# Editing a minibinder against a DUF433 domain-containing protein

The target is a DUF433 domain-containing protein from Cyanophyceae.

Target sequence: MIQSLIQLHDYFYVLASDDIRIKGTRISIEQILYEYLYNHQSPEEIQKHFTTVTLEQIYATILYYFRNQEQVSDYLENWLTATNQAETEHDQNPPTVVKRLLKLKAEQEAVKVSQECP

Starting binder: QSYIYRLVKFFLQKVDPDGSKLISVEELKEGVIEMMSSKEPKPMPPDYAALYNLDESQLEEVFKVLEELQQ

Here is the predicted structure of the unmutated complex.
Amino acid sequence: MIQSLIQLHDYFYVLASDDIRIKGTRISIEQILYEYLYNHQSPEEIQKHFTTVTLEQIYATILYYFRNQEQVSDYLENWLTATNQAETEHDQNPPTVVKRLLKLKAEQEAVKVSQECP
Amino acid sequence: QSYIYRLVKFFLQKVDPDGSKLISVEELKEGVIEMMSSKEPKPMPPDYAALYNLDESQLEEVFKVLEELQQ
Repeated sequence: MIQSLIQLHDYFYVLASDDIRIKGTRISIEQILYEYLYNHQSPEEIQKHFTTVTLEQIYATILYYFRNQEQVSDYLENWLTATNQAETEHDQNPPTVVKRLLKLKAEQEAVKVSQECP
Repeated sequence: QSYIYRLVKFFLQKVDPDGSKLISVEELKEGVIEMMSSKEPKPMPPDYAALYNLDESQLEEVFKVLEELQQ
């Protein structure tokens, strides 16, 4: 009989107290748990959305939540608060790629008007 | 997929909010690739975080949806 089993923490890697990710992926636990807890998606539906994540890893993430409900709930609440603030700030100061594309659009407007002028 | 469609719609709402379609599909595709290569720190809005966390296997569907919405 094998006495040693894969430990639950072995499914994750911790980059910071507010950044716990599924090992081997860039997917954080809050992305999985947001779909499960707030969007009421089944583990199978979630797996279809996150193609780099296995069903086993999704169930491990859900188990991690239930085994550590107080701590993970605080993690999720802090994430939601910070996400709402970040979205407000992004609307006022969008990411570099968004700024670049908005500038490109404005330049294309000027060029297009100039070229269509008879 | 409704998930990828949701993400592409979010992206377009941020880069082309008036729906002008002046950004070419190729420039939009380059923008998605640039976003995937970014190392912006958390926290991020959920849909931005999802865009940054796209993987290469999803790019074909992302590009297909971009082409469909820009027609």

All structures here, and all effects on the interface, are computed predictions rather than measurements.

## Round 1: I23Q, M44T, Y48N

Q: What do I23Q, M44T and Y48N do to the starting binder?

A: They are predicted to impair binding severely, so the start remains the running best. Binder Ile23 originally rests against target Leu101 and Lys105, while binder Met44 and Tyr48 meet target His90. The variant cannot be placed reliably. Polar replacements probably weaken both patches, though no single edit can be blamed.

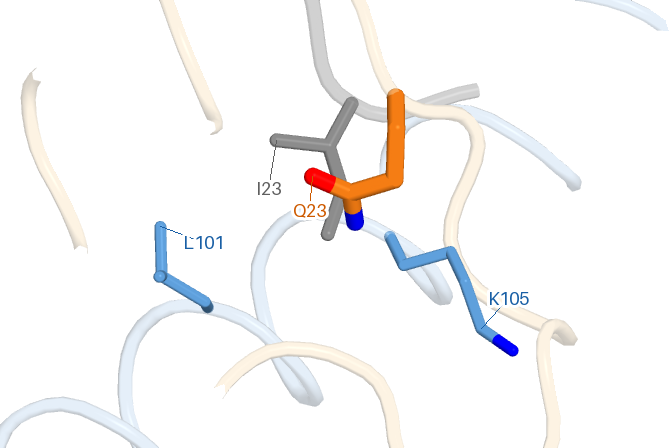
I23Q, overlaid on the earlier pose, with the old side chain gray, the new one orange, and target Leu101 and Lys105 blue. Throughout, dashed lines are the polar contacts of just the one model drawn; some don't hold up in repeat predictions, and the text doesn't count them.

## Round 2: Y3L, P45G

Q: How does the binder fare with Y3L and P45G?

A: The pair is predicted to be tolerated, without a gain, and is not kept. Binder Leu3 retains the tyrosine's contact with target His49 but loses Phe50. Binder Gly45 gives up the proline's packing against target Ala86, Glu87 and His90. A new hydrogen bond from binder Glu40 to target Thr96 may partly compensate.

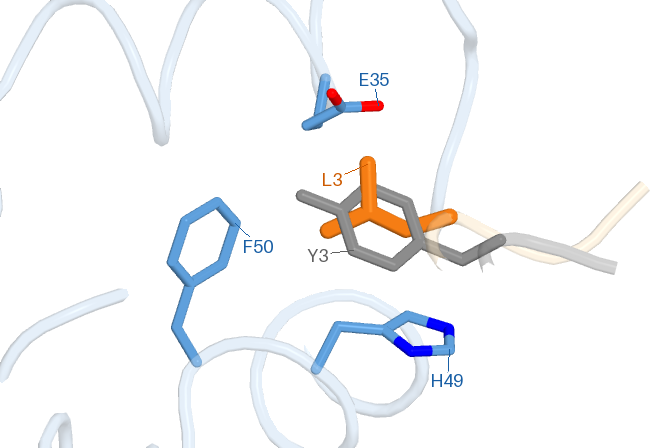
Y3L beside target Glu35, His49 and Phe50.

## Round 3: E27Q, S38L, D47E

Q: What follows from E27Q, S38L and D47E?

A: A predicted gain, and a new running best. Binder Gln27 only grazes target Leu104, where the glutamate packed. Binder Leu38 brushes target Val97, and position 47 has no lasting contact before or after. Binder Pro45 also loses target Ala86, so the contacts do not explain the improvement.

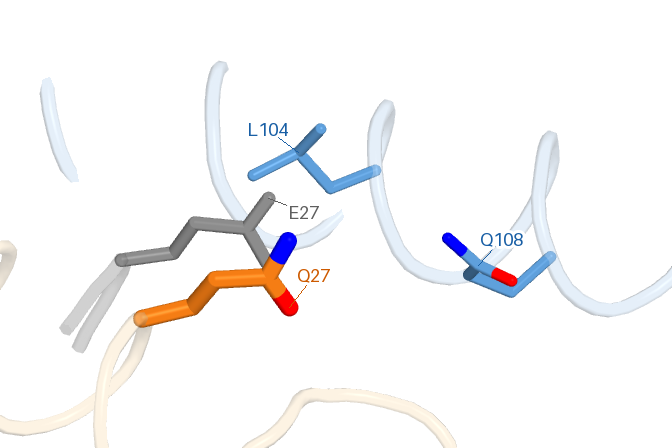
E27Q near target Leu104 and Gln108.

## Round 4: R6Y, Q27F, K42H

Q: What happens when R6Y, Q27F and K42H introduce aromatic rings?

A: The set is computed to be strongly unfavorable and is discarded. In the running best, binder Arg6 forms a salt bridge with target Glu35, and binder Lys42 pairs with target Asp19 and Glu30. Tyrosine and mostly neutral histidine are poor substitutes for those charges, but with no dependable model of the complex, the cause stays uncertain.

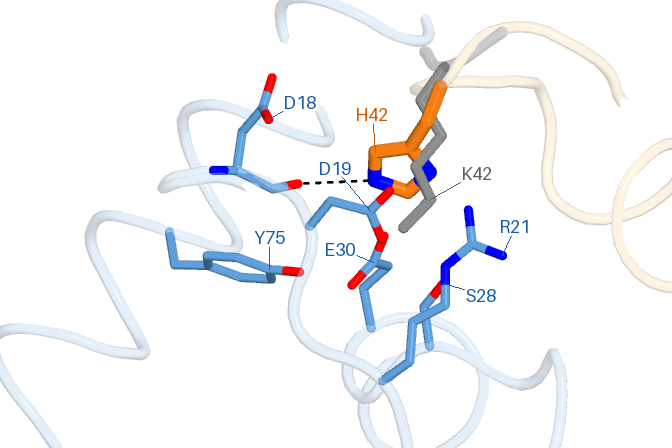
K42H among target Asp18, Asp19, Arg21 and Glu30.

## Round 5: E34I, K39Q, E40R

Q: How do E34I, K39Q and E40R affect the interface?

A: They are expected to reduce affinity, and the running best stands. Binder Ile34 still touches target Val97 but loses the glutamate's salt bridge to Arg100. Binder Gln39 loses a faint contact with target Arg26. Binder Arg40 gains hydrogen bonds to target Ser28 and Gln31, yet sits near the positive Arg21. Poorer charge matching may outweigh the new bonds.

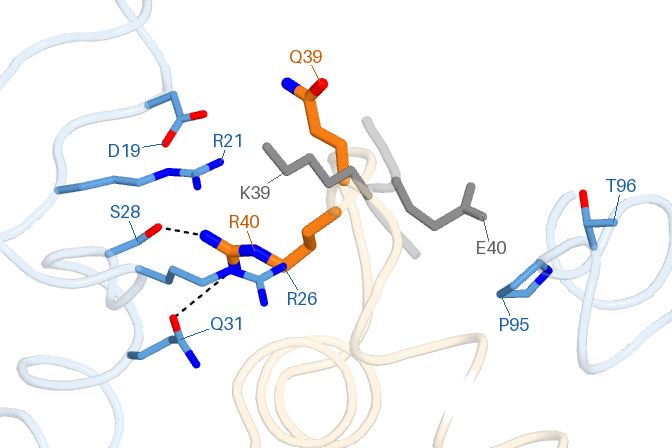
E40R and K39Q with target Arg21, Arg26, Ser28 and Gln31.

## Round 6: D16W, P17W, Q27M

Q: What is the effect of D16W, P17W and Q27M?

A: A large predicted loss, so none is kept. Binder Asp16 had formed a salt bridge with target Lys105, while binder Pro17 and Gln27 lightly touched the same target helix. No reliable binding arrangement emerges for the variant. Adjacent tryptophans remove a charge partner and may distort the binder's loop.

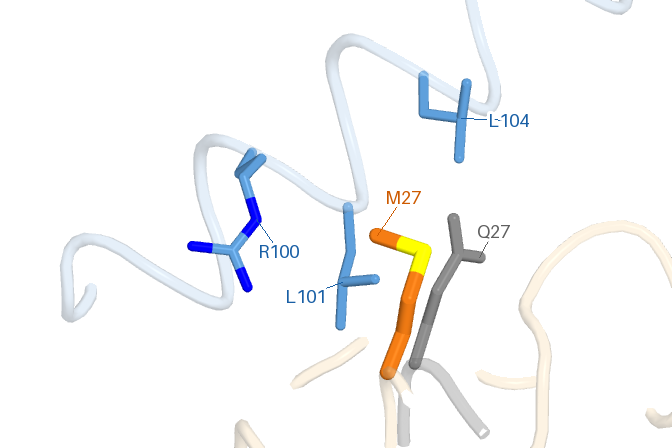
Q27M near target Arg100, Leu101 and Leu104.

## Round 7: S20K, L22E, K42V

Q: Where does rearranging charges with S20K, L22E and K42V lead?

A: The result is computed to be neutral, leaving the running best unchanged. Binder Glu22 keeps the leucine's packing and adds a salt bridge to target Lys105, but lies near the negative Glu109. Binder Lys20 only skims the target, Val42 loses the lysine's salt bridges, and Asp55 and Gln58 lose hydrogen bonds. Gains and losses may cancel.

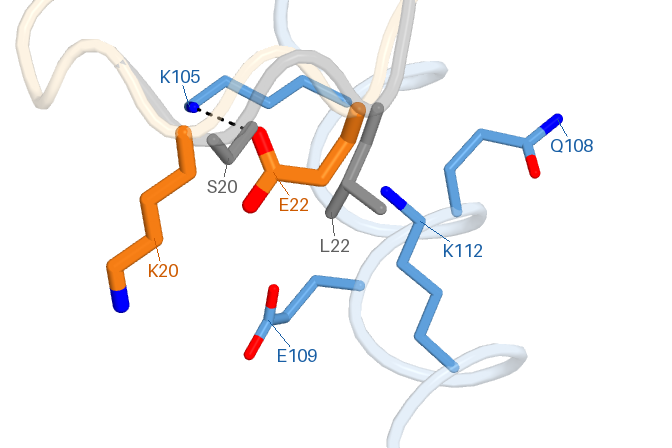
L22E and S20K beside target Lys105, Gln108, Glu109 and Lys112.

## Round 8: V15M, P17D

Q: How does the design respond to V15M and P17D?

A: The pair is predicted to be highly damaging and is dropped. Binder Val15 had nestled against target Val98 and Leu101, with binder Pro17 just reaching target Leu102 and Lys105. The variant's placement is uncertain. Methionine may be too long for this spot, or losing proline may loosen the loop.

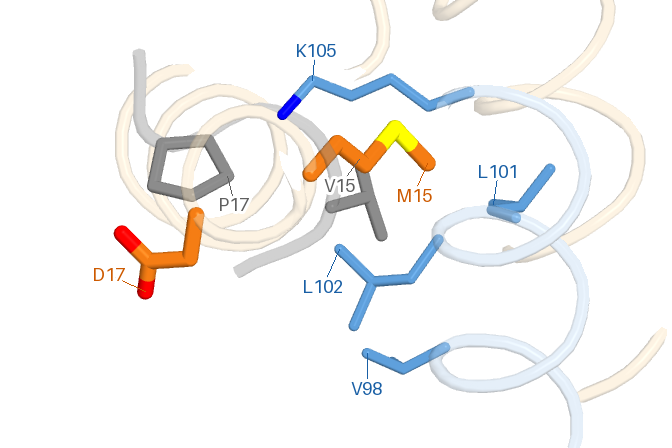
V15M and P17D, overlaid on the earlier pose, with target Val98, Leu101, Leu102 and Lys105.

## Round 9: E34V, E40T, A49T

Q: What comes of E34V, E40T and A49T?

A: They are computed to be unfavorable and are set aside. Binder Thr40, like the glutamate, makes no lasting contact, and binder Thr49 keeps the alanine's contact with target Gln31. Binder Val34 still meets target Val97 but cannot pair with Arg100. As in round 5, the missing salt bridge is a plausible cause, although both rounds also replace binder Glu40.

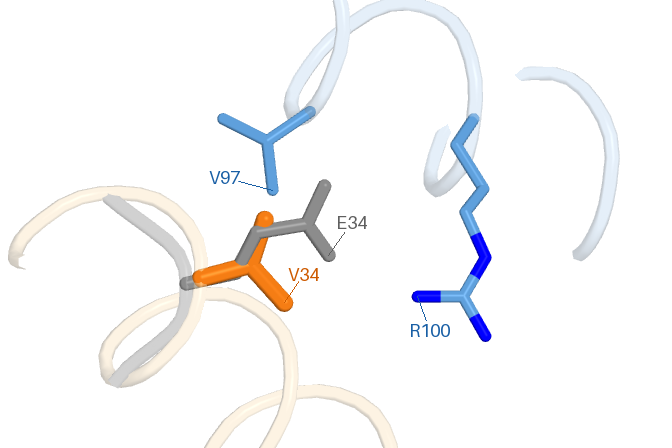
E34V beside target Val97 and Arg100.

## Round 10: K42S, N53H

Q: Do K42S and N53H change the prediction?

A: Hardly: they are predicted to be tolerated, and the running best stays. Binder Ser42 loses the salt bridges to target Asp19 and Glu30, and binder His53 loses a hydrogen bond to target Arg26. Those links seem dispensable, or are offset by new packing against target Asn39 and Ala86.

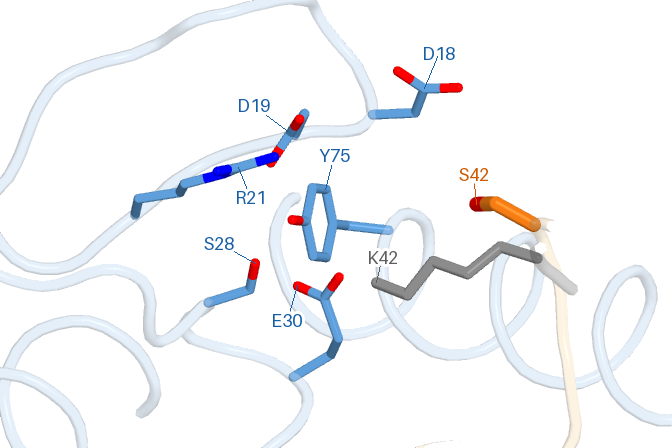
K42S among target Asp18, Asp19, Arg21 and Glu30.

## Round 11: K14R, E40R, M44E

Q: What do K14R, E40R and M44E bring?

A: A predicted loss, so they are not carried forward. Binder Arg14 preserves the lysine's salt bridges to target Glu87 and Asp91. Binder Arg40 and Glu44 both hydrogen-bond to target His90, where their predecessors made little or no contact. These contacts do not account for the loss.

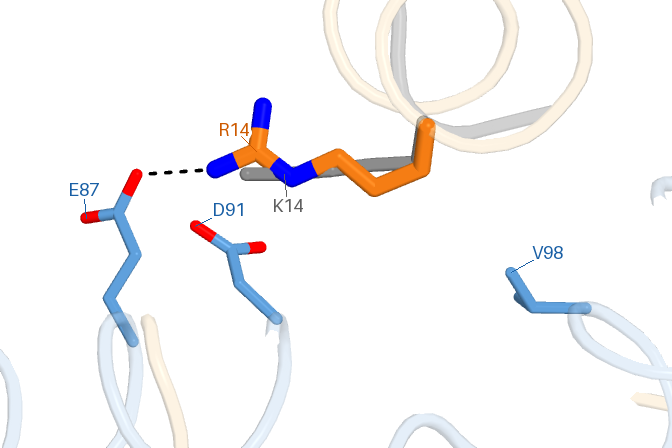
K14R with target Glu87, Asp91 and Val98.

## Round 12: F10A, I23L

Q: How do F10A and I23L compare with the running best?

A: They are predicted to improve binding, and the variant becomes the running best. Binder Leu23 keeps the isoleucine's contacts with target Leu101 and Lys105 and adds Leu104, so its different branching may suit this helix. Binder Ala10 gives up only a glancing contact with target Glu87. Elsewhere, some packing is lost and binder Glu47 gains a hydrogen bond to target Tyr34. Neither edit can take sole credit.

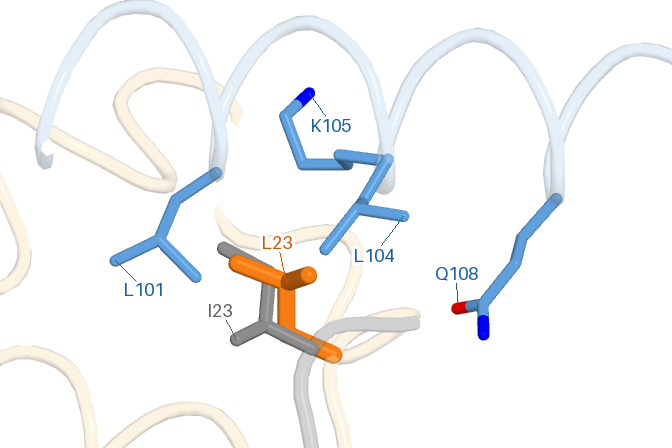
I23L beside target Leu101, Leu104, Lys105 and Gln108.

## Round 13: S57E, F63H

Q: What happens with S57E and F63H in the binder's fourth helix?

A: They are expected to reduce affinity sharply and are discarded. Neither position holds a steady contact with the target before or after, yet the binder docks differently. An indirect effect is plausible, such as the more polar histidine disturbing the binder's own packing.

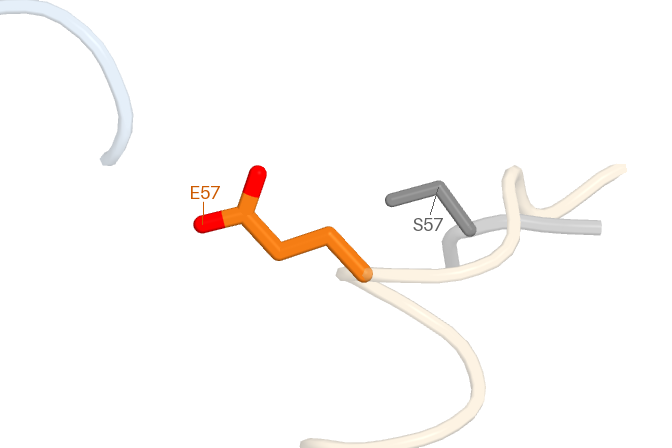
S57E, with the old binder overlaid on the new pose and no target residue near enough to draw.

## Round 14: K42R, P43L, A49Q

Q: What results from K42R, P43L and A49Q?

A: A large predicted gain, and all three join the running best. Binder Lys42, by now without salt bridges, sat near the positive target Arg21; its arginine replacement pairs with target Asp18. Binder Leu43 settles against target Thr83, which proline only brushed, and binder Met44 gains packing against target Ala86. Binder position 49 has no lasting contact either way. Charge pairing and closer loop packing may both contribute.

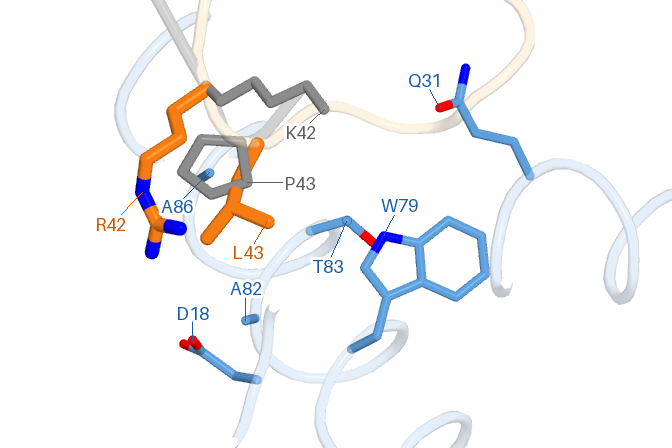
K42R and P43L with target Asp18, Trp79, Thr83 and Ala86.

## Round 15: D18G, R42N, Q58E

Q: How does the binder take D18G, R42N and Q58E?

A: They are predicted to impair binding greatly and are dropped. Previously, binder Asp18 paired with target Lys105, binder Arg42 paired with target Asp18, and binder Gln58 hydrogen-bonded to the backbone of target His49. The variant has no trustworthy docking, perhaps because several separate polar anchors change at once.

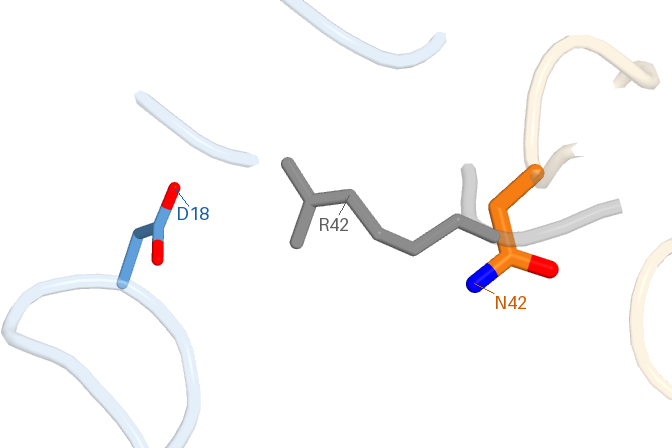
R42N beside target Asp18.

## Round 16: V15I, Q27G, L43W

Q: What does resizing side chains with V15I, Q27G and L43W do?

A: It is computed to be very unfavorable, and the running best holds. Binder Val15 had fitted against target Val98 and Leu101, binder Gln27 against target Leu104, and binder Leu43 against target Thr83. The new contacts cannot be assigned reliably. Larger side chains may crowd the interface, while glycine may weaken the binder's second helix.

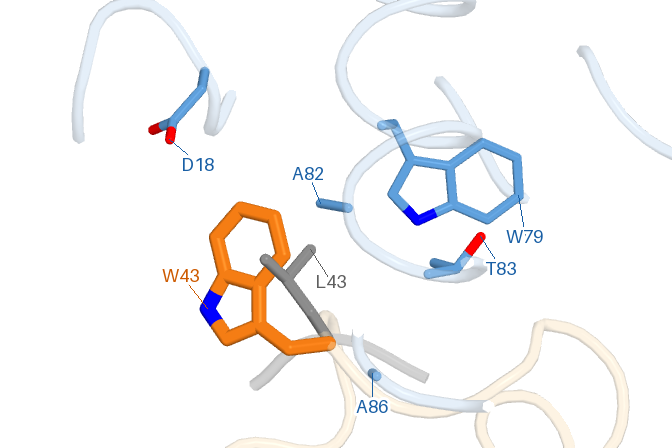
L43W near target Trp79, Ala82, Thr83 and Ala86.

## Round 17: R6H, L23F, G31F

Q: How do R6H, L23F and G31F turn out?

A: They give a steep predicted loss and are not kept. Histidine probably forfeits binder Arg6's salt bridge to target Glu35. The phenylalanines add bulk where binder Leu23 packed against target Leu101 and binder Gly31 just reached it. Crowding is only an inference, since the modelled complex is unreliable.

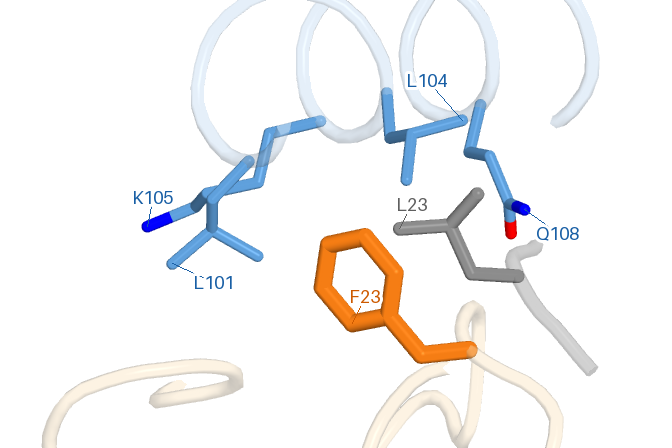
L23F with target Leu101, Leu104, Lys105 and Gln108.

## Round 18: L38T, P46I

Q: What changes with L38T and P46I?

A: The pair is predicted to be severely damaging and is left out. Binder Thr38 loses the leucine's contact with target Pro95. Binder Ile46 keeps target Tyr34 and Trp79 and adds Thr83, while the binder's first helix loses packing against target Glu35, Asn39 and Glu87. Other contacts form, so the explanation is incomplete, but removing proline may reshape the start of the binder's third helix.

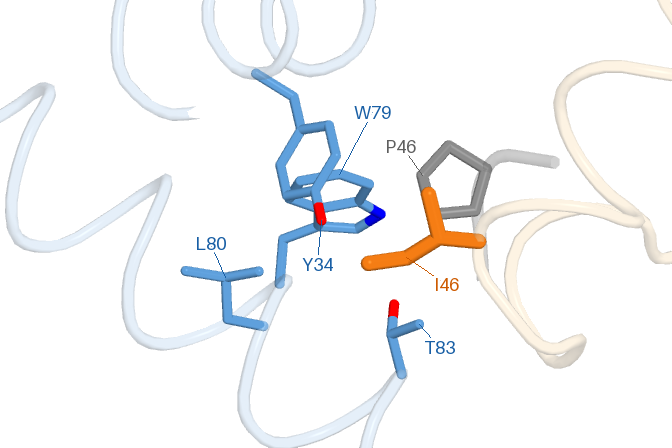
P46I beside target Tyr34, Trp79, Leu80 and Thr83.

## Round 19: Y3K, L23Q, M35I

Q: What is the outcome of Y3K, L23Q and M35I?

A: They are expected to reduce affinity greatly, so the running best is unchanged. Binder Tyr3 had leaned on target Glu35 and His49, and binder Met35 had brushed target Val97. As in round 1, a variant with Gln23 finds no convincing placement, suggesting that a polar amide suits target Leu101 poorly.

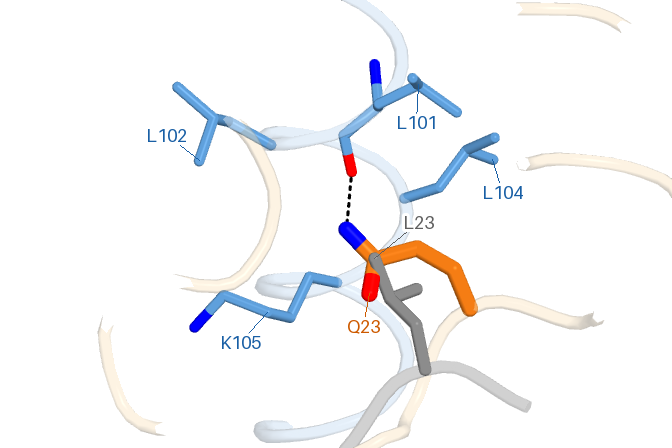
L23Q near target Leu101, Leu102, Leu104 and Lys105.

## The design with F10A, I23L, E27Q, S38L, K42R, P43L, D47E and A49Q

The overall best combines rounds 3, 12 and 14. It is a large predicted gain over the start, with a confidently modelled interface.

Final binder: QSYIYRLVKAFLQKVDPDGSKLLSVEQLKEGVIEMMSLKEPRLMPPEYQALYNLDESQLEEVFKVLEELQQ

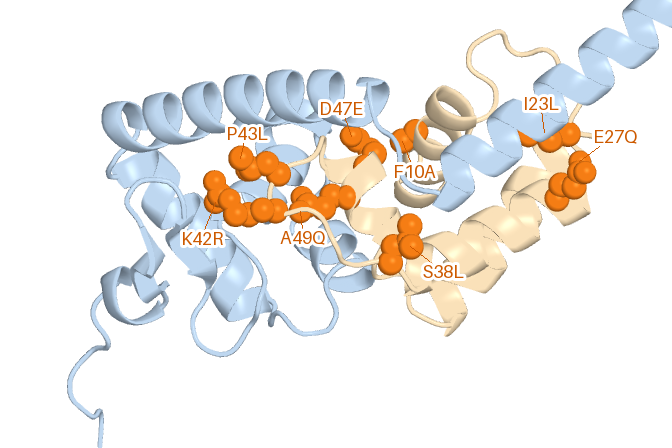
The whole final complex, with the target pale blue, the binder pale orange and side chains that differ from the start as orange spheres.

## What this target wants from a binder

The predictions favor moderately sized aliphatic side chains along the target helix bearing Val98, Leu101, Leu104 and Lys105, supplied by binder Val15, Leu22 and Leu23. A second patch uses binder Leu38, Leu43, Met44, Pro46 and Tyr48 to cover target Pro95, Thr83, Ala86, Trp79 and His90.

Around this packing, they favor complementary charges: binder Arg6 with target Glu35, binder Lys14 with target Glu87 and Asp91, binder Asp16 and Asp18 with target Lys105, and binder Glu34 with target Arg100. Binder Arg42 reaches target Asp18 in the best design, although earlier variants tolerate serine or valine there. Binder Glu47 and Gln58 add hydrogen bonds to target Tyr34 and the His49 backbone.

The predictions argue against glutamine or phenylalanine at binder position 23, enlarging Val15, removing the acids at 34 and 40, and replacing Pro17, Pro46 or Phe63. Because every edit comes with others, these warnings apply most firmly to the combinations tried.